Target, a DUF4404 family protein from Devosiaceae (possibly one domain of it): MTLAEIERLAGELLATGEMNADTAADLDRIVAEARAGTSYPDDLDYLAALHARLLSPNRVVEDVTASSPDVEADLRGQISQLQAELADARQTIAELQERLASGA

Starting binder, a 93-residue minibinder: SLLSDEEARTLFYAFVNGELPPEELIEYLTPETLERQATEFVAKHPEKAEELAEKFKRLELYLLQTDGDIDYVARAYRAYRIIRRILEELRRQ

Co-folded model of the target and the binder:
């Protein structure tokens, strides 16, 4: 994979506006390392797989209708998922702690 | 992060001991918290770092193959990168 290809794939992904801040930083780092000639093969494989997953021409029709139509609905879903994840984590911790206590 | 350091460490050690799968760990821990816990653990037990990284690499590949959530793919990739970077740093010494 050439530097020009690496820059193109990362640029196209960033242009979607769908990369969160952490993923955008990872893409910027991959490009910077490619410019320095210190690319890791696993990072380039990740870049190519992510690009193919999101920007494959043969998947465009289905994803258009699945797009989120409402920013408020998206935020409500994210909050609900964070709340569920937190509750699950605390339940898991309680179960682990209870197992240690019941061993007596 | 909403979890205390003690809660995060409990989850991380459960993951290390095989009691919590990697996909659950990255649901609960932010990348920053994961990096802190992994750094402290690998400094004490460097022999387990490759095994931990492999678990996250397998998760990343699985999510890519099965149209998994893209944010989750990024979390799995980031977990792999964090541990791999720690390993490379230890090998320089």
């Amino acid at each position: 994979m050439t530097l020009a290809e690496i820059e193109r794939l990362a640029g196209e992904l960033l242009a979607t506006g769908e990369m969160n801040a952490d993923t955008a930083a990872d893409l910027d780092r991959i490009v910077a390392e490619a410019r320095a000639g210190t690319s890791y093969p696993d990072d380039l494989d990740y870049l190519a797989a992510l690009h193919a997953r999101l920007l494959s021409p043969n998947r465009v029709v289905e994803d258009v209708t699945a797009s989120s139509p409402d920013v408020e609905a998206d935020l409500r879903g994210q909050i609900s998922q964070l709340q569920a994840e937190l509750a699950d984590a605390r339940q898991t911790i309680a179960e682990l702690q209870e197992r240690l206590a019941s061993g007596a | 992060s909403l979890l205390s350091d003690e809660e995060a460490r409990t989850l991380f050690y459960a993951f290390v001991n095989g009691e919590l799968p990697p996909e659950e760990l990255i649901e609960y821990l932010t990348p920053e918290t994961l990096e802190r816990q992994a750094t402290e653990f690998v400094a004490k037990h460097p022999e387990k770092a490759e095994e931990l990284a492999e678990k996250f690499k397998r998760l990343e590949l699985y999510l890519l193959q099965t149209d998994g959530d893209i944010d989750y793919v990024a979390r799995a990739y980031r977990a792999y990168r964090i541990i791999r970077r720690i390993l490379e740093e230890l090998r320089r010494q």

The site is mostly helical. Binder helices 1 and 2 meet the target's stretch around Glu85 to Ile93, while helices 4 and 5 face an acid-rich surface that includes target Asp26, Asp42, Asp43, Tyr46 and Arg53. All structures and effects here are model predictions, untested by experiment.

Each round makes substitutions in the reference, the best binder so far, and is compared with it. They carry forward only where stated.

## Round 1

Classify the predicted effect of A74V with Y80V on affinity: enhancing, neutral or detrimental?

Result: Strongly detrimental. No reliable complex emerges. In helix 5, binder Ala74 grazes target Thr23 and Tyr46, and binder Tyr80 hydrogen-bonds to target Asp42. Valine cannot make that bond and is a poor helix former, so either substitution could be responsible.

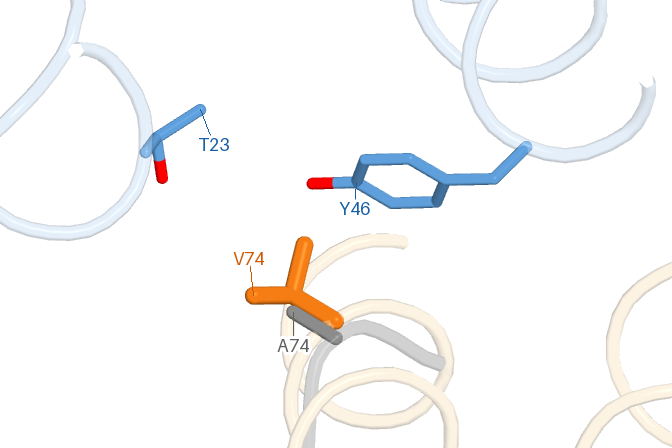
A74V near target Thr23 and Tyr46, with the old side chain gray, the new one orange and target residues blue. The close-ups each come from a single predicted structure, whose polar contacts are dashed; the discussion ignores those that don't recur across predictions.

## Round 2

Does Y77V leave predicted binding intact?

Result: No, it impairs it severely. Binder Tyr77, in helix 5, rests against target Asp26 and Tyr46 and hydrogen-bonds to Asp43. Valine has neither the ring nor the hydroxyl, which probably explains why the model finds no convincing placement.

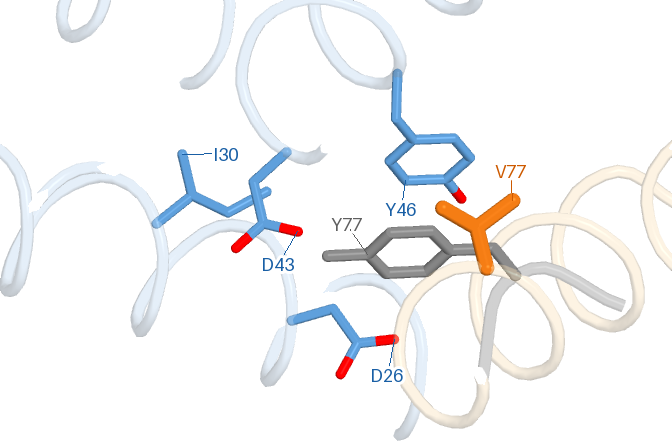
Y77V laid onto the earlier pose, with target Asp26, Asp43 and Tyr46.

## Round 3

Give a verdict on A74I with R84F: tighter, looser or the same predicted binding?

Result: Much looser, with no dependable pose. Binder Ala74 and Arg84 only brush the target, the latter at its Tyr40. Isoleucine may be too bulky at 74, but the phenylalanine's effect cannot be separated.

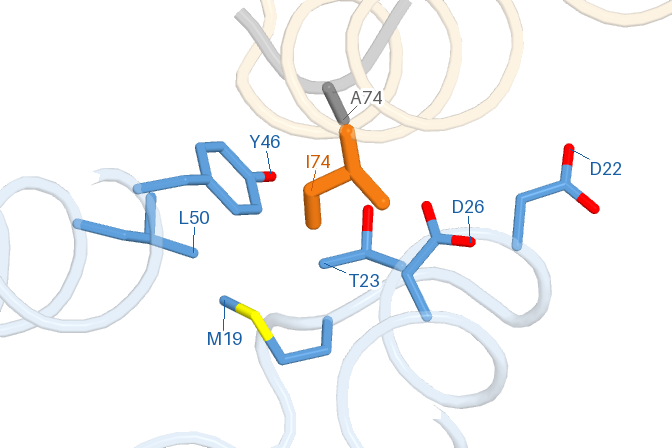
A74I laid onto the earlier pose, near target Thr23, Asp26 and Tyr46.

## Round 4

Is the E24K variant predicted to bind less or more avidly than the reference?

Result: Far more avidly. Binder Glu24, in helix 2, has no lasting contact, whereas lysine forms a salt bridge with target Asp88. A positive charge plausibly suits this acidic patch. Binder Tyr77 also gains hydrogen bonds to the target backbone at Asp42 and Asp43, although binder Arg78 leaves target Asp22. This variant becomes the reference.

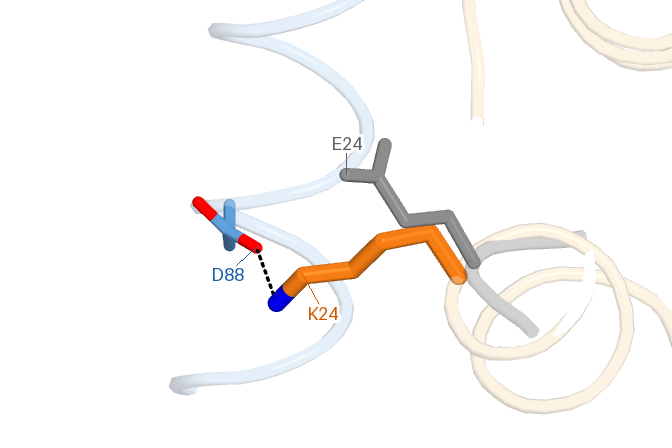
E24K beside target Asp88.

## Round 5

Is Y28L with D67G expected to enhance or reduce affinity?

Result: Expected to reduce it greatly. Binder Tyr28, in helix 2, hydrogen-bonds to target Asp88 and Thr92; leucine only lies against target Ala89. In the loop before helix 5, glycine keeps binder Asp67's backbone bond to target Arg53 but forfeits its salt bridges to Arg53 and Arg59. Either loss could matter.

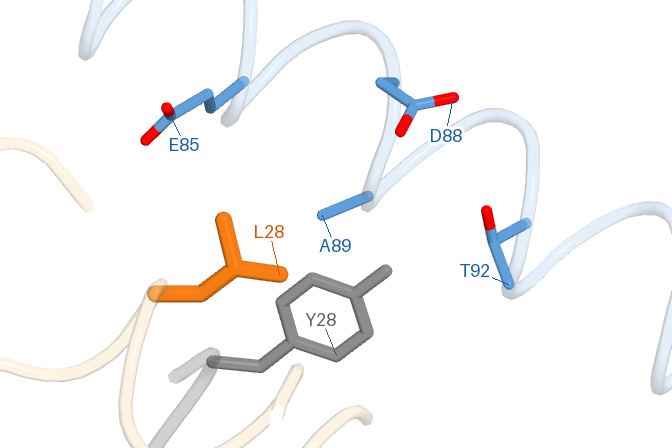
Y28L with target Asp88, Ala89 and Thr92.

## Round 6

Does Y77Q give better predicted affinity than the reference has?

Result: No, far poorer, and the pose is uncertain. Glutamine can hydrogen-bond, but lacks the broad ring that binder Tyr77 sets against target Asp42, Asp43 and Tyr46. Polarity alone appears insufficient here.

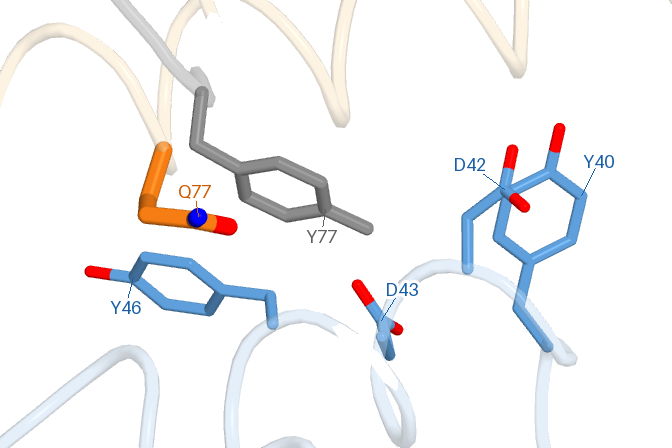
Y77Q laid onto the earlier pose, with target Asp42, Asp43 and Tyr46.

## Round 7

Are L3I, E7Q, K24E and D67N together predicted to be enhancing, neutral or detrimental?

Result: Strongly detrimental, and the binder shifts. Its residue 3 leaves target Leu86, and its residues 7, 24 and 67 lose their salt bridges to target Arg90, Asp88 and the Arg53/Arg59 pair, respectively. Binder Glu24 pairs with target Arg90 instead. Undoing E24K probably contributes to the drop.

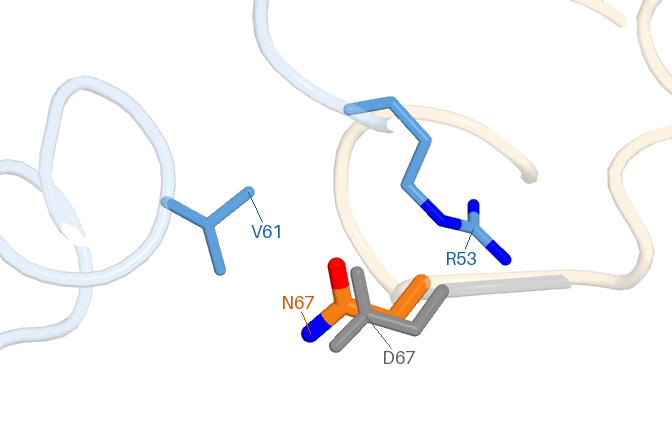
D67N near target Arg53 and Val61, with the old binder laid onto the new pose.

## Round 8

Do L63W, L64E, A74M and E88L leave predicted binding intact?

Result: No, they badly impair it, leaving no trustworthy pose. Binder position 64, in helix 4, puts a charge where leucine meets target Ala49 and Arg53. Binder positions 63 and 74 grow, and 88 can no longer hydrogen-bond to target Tyr40. No single cause stands out.

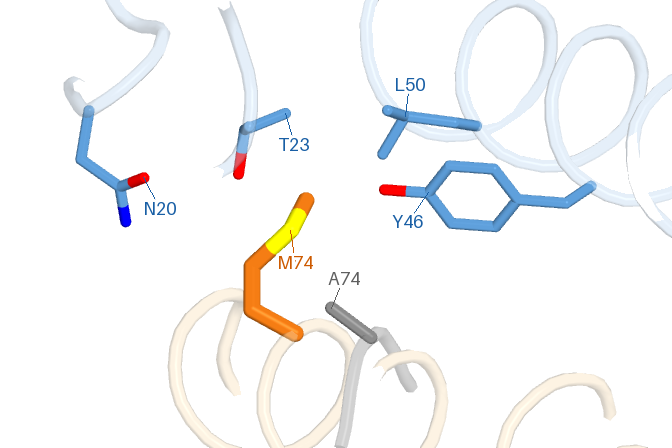
A74M near target Thr23, Tyr46 and Leu50.

## Round 9

Give a verdict on L11F, L20P, Y28F and L64I: tighter, looser or the same predicted binding?

Result: Much looser. The model cannot settle on a complex. Binder position 28 loses its hydrogen-bonding hydroxyl, and proline constrains the loop at 20. The binder leucines touching target Ile93 and Ala49 also change shape, so blame cannot be assigned.

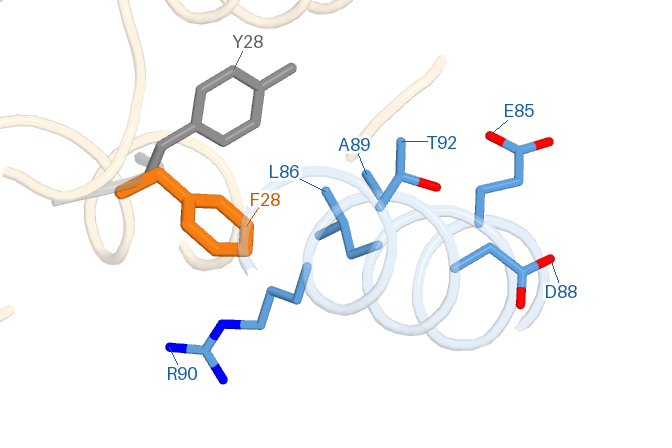
Y28F among target Asp88, Ala89 and Thr92.

## Round 10

With E27R, Y28L, I70V and D71E, is the binder predicted to bind less or more avidly?

Result: Far less avidly. Binder Arg27 removes a repulsion from target Glu85 and Asp88 but forms no salt bridge. Binder Leu28 again lacks tyrosine's hydrogen bonds, the shorter Val70 loses target Leu50 and Arg53, and binder Glu71 no longer bonds to target Asn20. These losses may outweigh the charge relief.

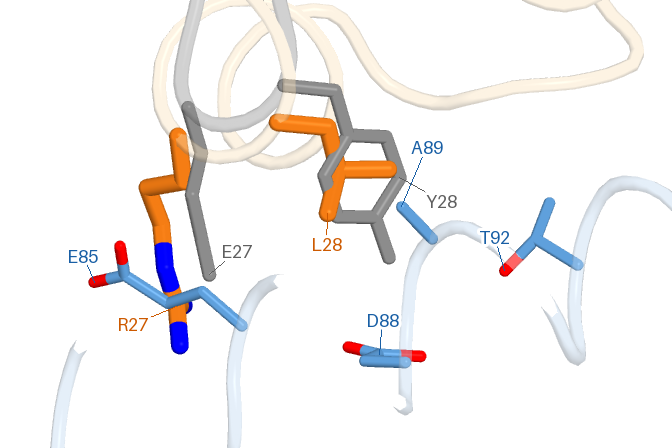
Y28L and E27R facing target Glu85, Asp88, Ala89 and Thr92.

## Round 11

Are L3F, E19R, Y77F and R81V together expected to enhance or reduce affinity?

Result: Expected to reduce it sharply, with no credible pose. Binder position 77 keeps a ring but loses its hydroxyl, and valine cannot replace binder Arg81's salt bridge to target Asp43. Both are plausible causes, though binder positions 3 and 19, near target Leu86 and Leu96, change too.

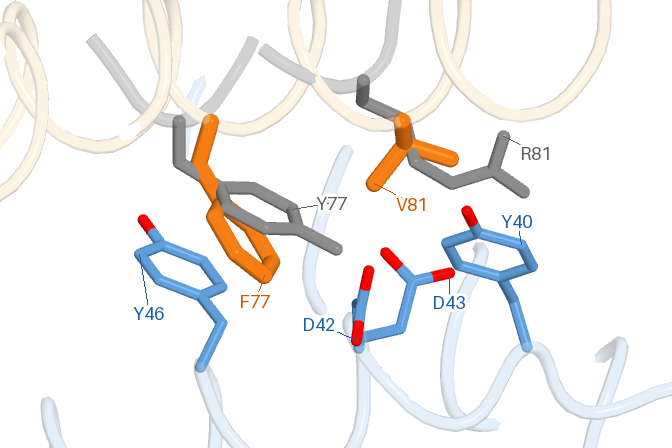
Y77F and R81V laid onto the earlier pose, with target Tyr40, Asp42, Asp43 and Tyr46.

## Round 12

Does A14I with E60L improve on the reference's predicted affinity?

Result: No, it is far poorer. Binder Ile14, in helix 1, touches target Leu96 as alanine does, and binder Leu60, in helix 4, gains packing against target Tyr46. Several contacts with target Arg53 rearrange, but the contacts do not clearly explain so large a drop.

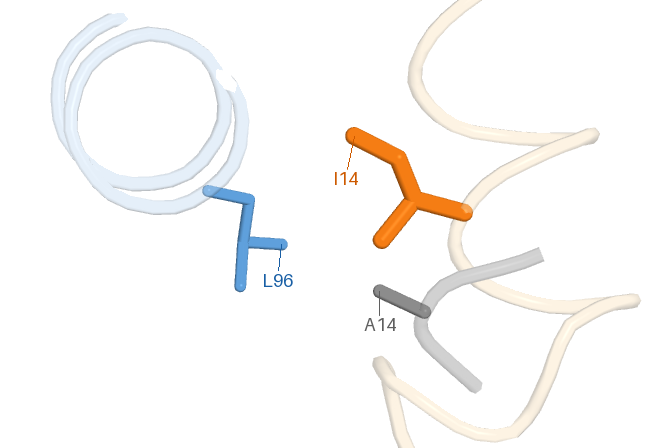
A14I beside target Leu96.

## Round 13

Classify the predicted effect of Y80H: enhancing, neutral or detrimental?

Result: About neutral. Binder His80 still lies against target Asp42, though without tyrosine's hydrogen bond, suggesting that a smaller ring suffices. The reference keeps Tyr80.

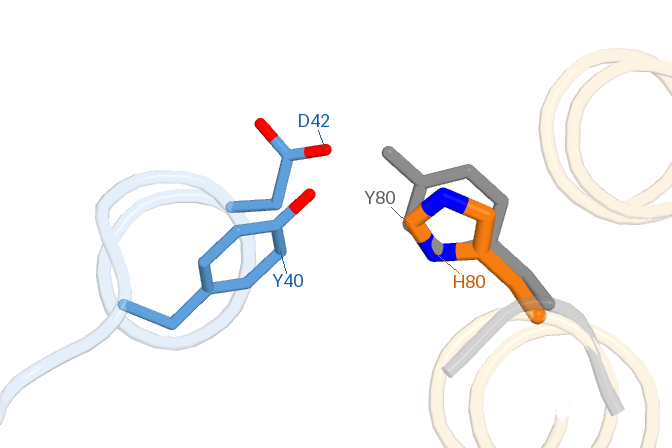
Y80H with target Tyr40 and Asp42.

## Round 14

Do L2A, E27W, L63R and G68A leave predicted binding intact?

Result: No, they impair it heavily. Binder Ala2 loses target Leu86 and Arg90, and Trp27 scarcely reaches target Glu85. Binder Arg63 and Ala68 make backbone bonds to target Arg53, but the salt bridge from binder Asp67 to it disappears. Disturbance of this loop is one possible cause.

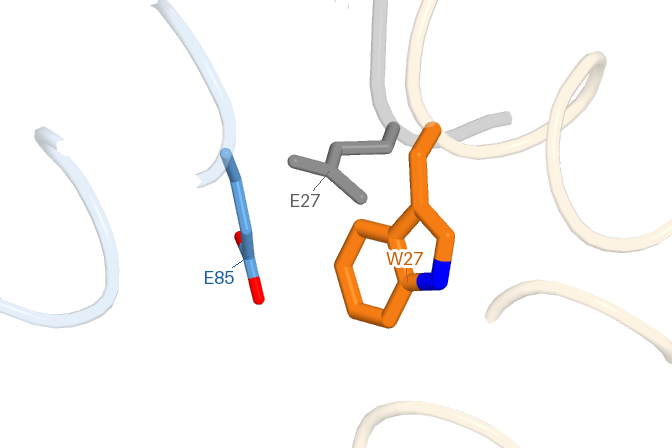
E27W near target Glu85.

## Round 15

Give a verdict on L2A with D67R: tighter, looser or the same predicted binding?

Result: About the same, so the reference stays. Binder Ala2 loses target Leu86 but keeps the backbone bond to Arg90. Binder Arg67 brings a like charge near target Arg53 and Arg59, yet packs against Arg53 and retains its backbone bond. Asp67's salt bridges thus seem replaceable, which casts more suspicion on Y28L in round 5.

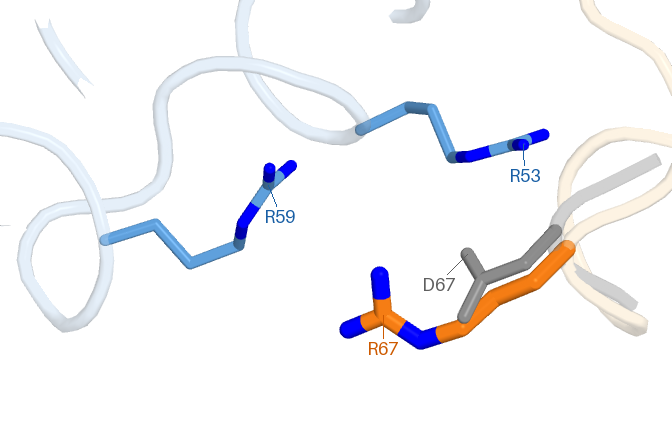
D67R with target Arg53 and Arg59.

## Round 16

Is the variant with A14Y, E19I, D71S and R81Y predicted to bind less or more avidly?

Result: Far less avidly, and it cannot be placed reliably. Binder position 81 loses the charge that pairs with target Asp43, and 71 shortens beside target Asn20. Binder positions 14 and 19 present large, mostly nonpolar groups near target Leu96. Their separate effects are unknown.

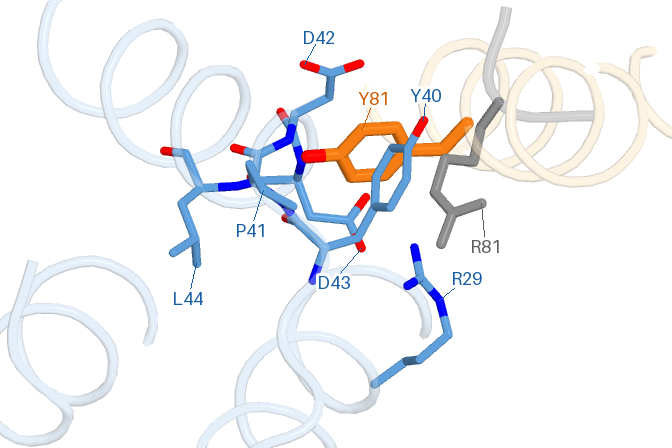
R81Y laid onto the earlier pose, near target Arg29, Tyr40 and Asp43.

## Round 17

Are L3F, Y28F, Y72F and E88Q together expected to enhance or reduce affinity?

Result: Expected to reduce it greatly. Binder Phe3 gains packing, Gln88 preserves the hydrogen bond to target Tyr40, and binder position 72 still has no stable contact. The clearest local loss is at binder Phe28, which keeps target Ala89 but loses Asp88 and Thr92, suggesting that the hydroxyl matters.

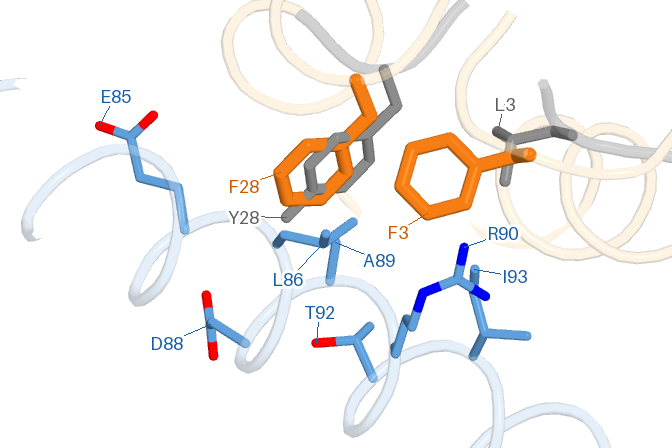
Y28F and L3F along target Leu86, Asp88, Ala89, Thr92 and Ile93.

## Round 18

Does A74G with Y80H give better predicted affinity than the reference has?

Result: Yes, better affinity. Y80H alone is neutral, so the gain points to glycine, alone or in concert with histidine. Binder Gly74 hardly touches the target, but binder Val73 now meets target Tyr46, and binder Tyr77 and Arg78 pack against target Asp26. Removing the methyl group may let helix 5 settle more snugly. Both substitutions enter the reference.

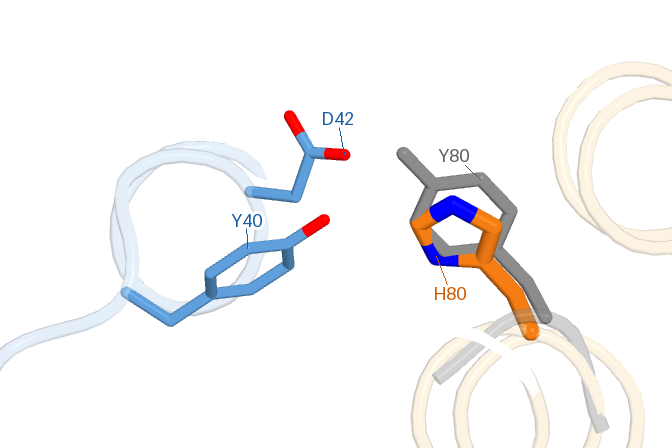
Y80H beside target Tyr40 and Asp42.

## Round 19

Classify the predicted effect of T10I, E27A, E60F and I70L: enhancing, neutral or detrimental?

Result: Enhancing. Binder Ile10 packs against target Ile93, Leu96 and Gln97, which threonine only skims. Binder Ala27 removes the repulsion from target Glu85 and Asp88, Phe60 rests on target Tyr46, and binder Leu70 reaches target Arg53 as well as Leu54. Better packing and less repulsion probably help, though no substitution can be credited individually. All are kept.

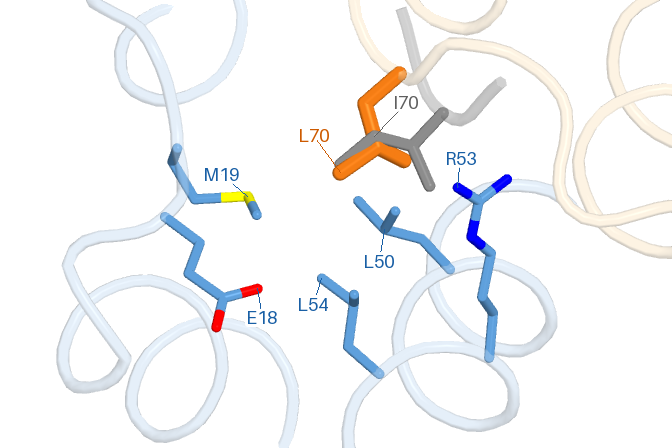
I70L near target Leu50, Arg53 and Leu54.

## What this target wants

The best design overall carries T10I, E24K, E27A, E60F, I70L, A74G and Y80H. It is predicted to bind far better than the start, with a confidently modelled interface.

Final binder: SLLSDEEARILFYAFVNGELPPEKLIAYLTPETLERQATEFVAKHPEKAEELAEKFKRLFLYLLQTDGDLDYVGRAYRAHRIIRRILEELRRQ

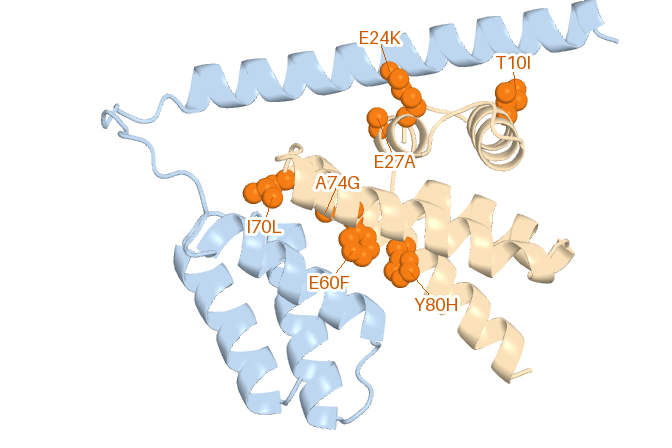
The final complex, with the target pale blue, the binder pale orange and side chains that differ from the start as orange spheres.

In helix 5, the predictions favor tyrosine at binder position 77, packed against target Asp26, Asp43 and Tyr46 and hydrogen-bonded to Asp43. They favor glycine at 74, while either histidine or tyrosine serves at 80. Binder Arg78 and Arg81 complement the surrounding target acids.

In helix 2, they favor lysine at binder position 24 to pair with target Asp88, and tyrosine at 28 to bond with target Asp88 and Thr92. With less direct evidence, they favor alanine at binder position 27 and nonpolar side chains at 10 and 11 against target Ile93, at 60 against target Tyr46, and at 64 and 70 along target Ala49 to Leu54.

The predictions argue against replacing binder Tyr77 or restoring the acid at 24. Enlarging binder position 14 or 74, or replacing Tyr28 or Arg81, also accompanies large predicted losses, though always alongside other substitutions.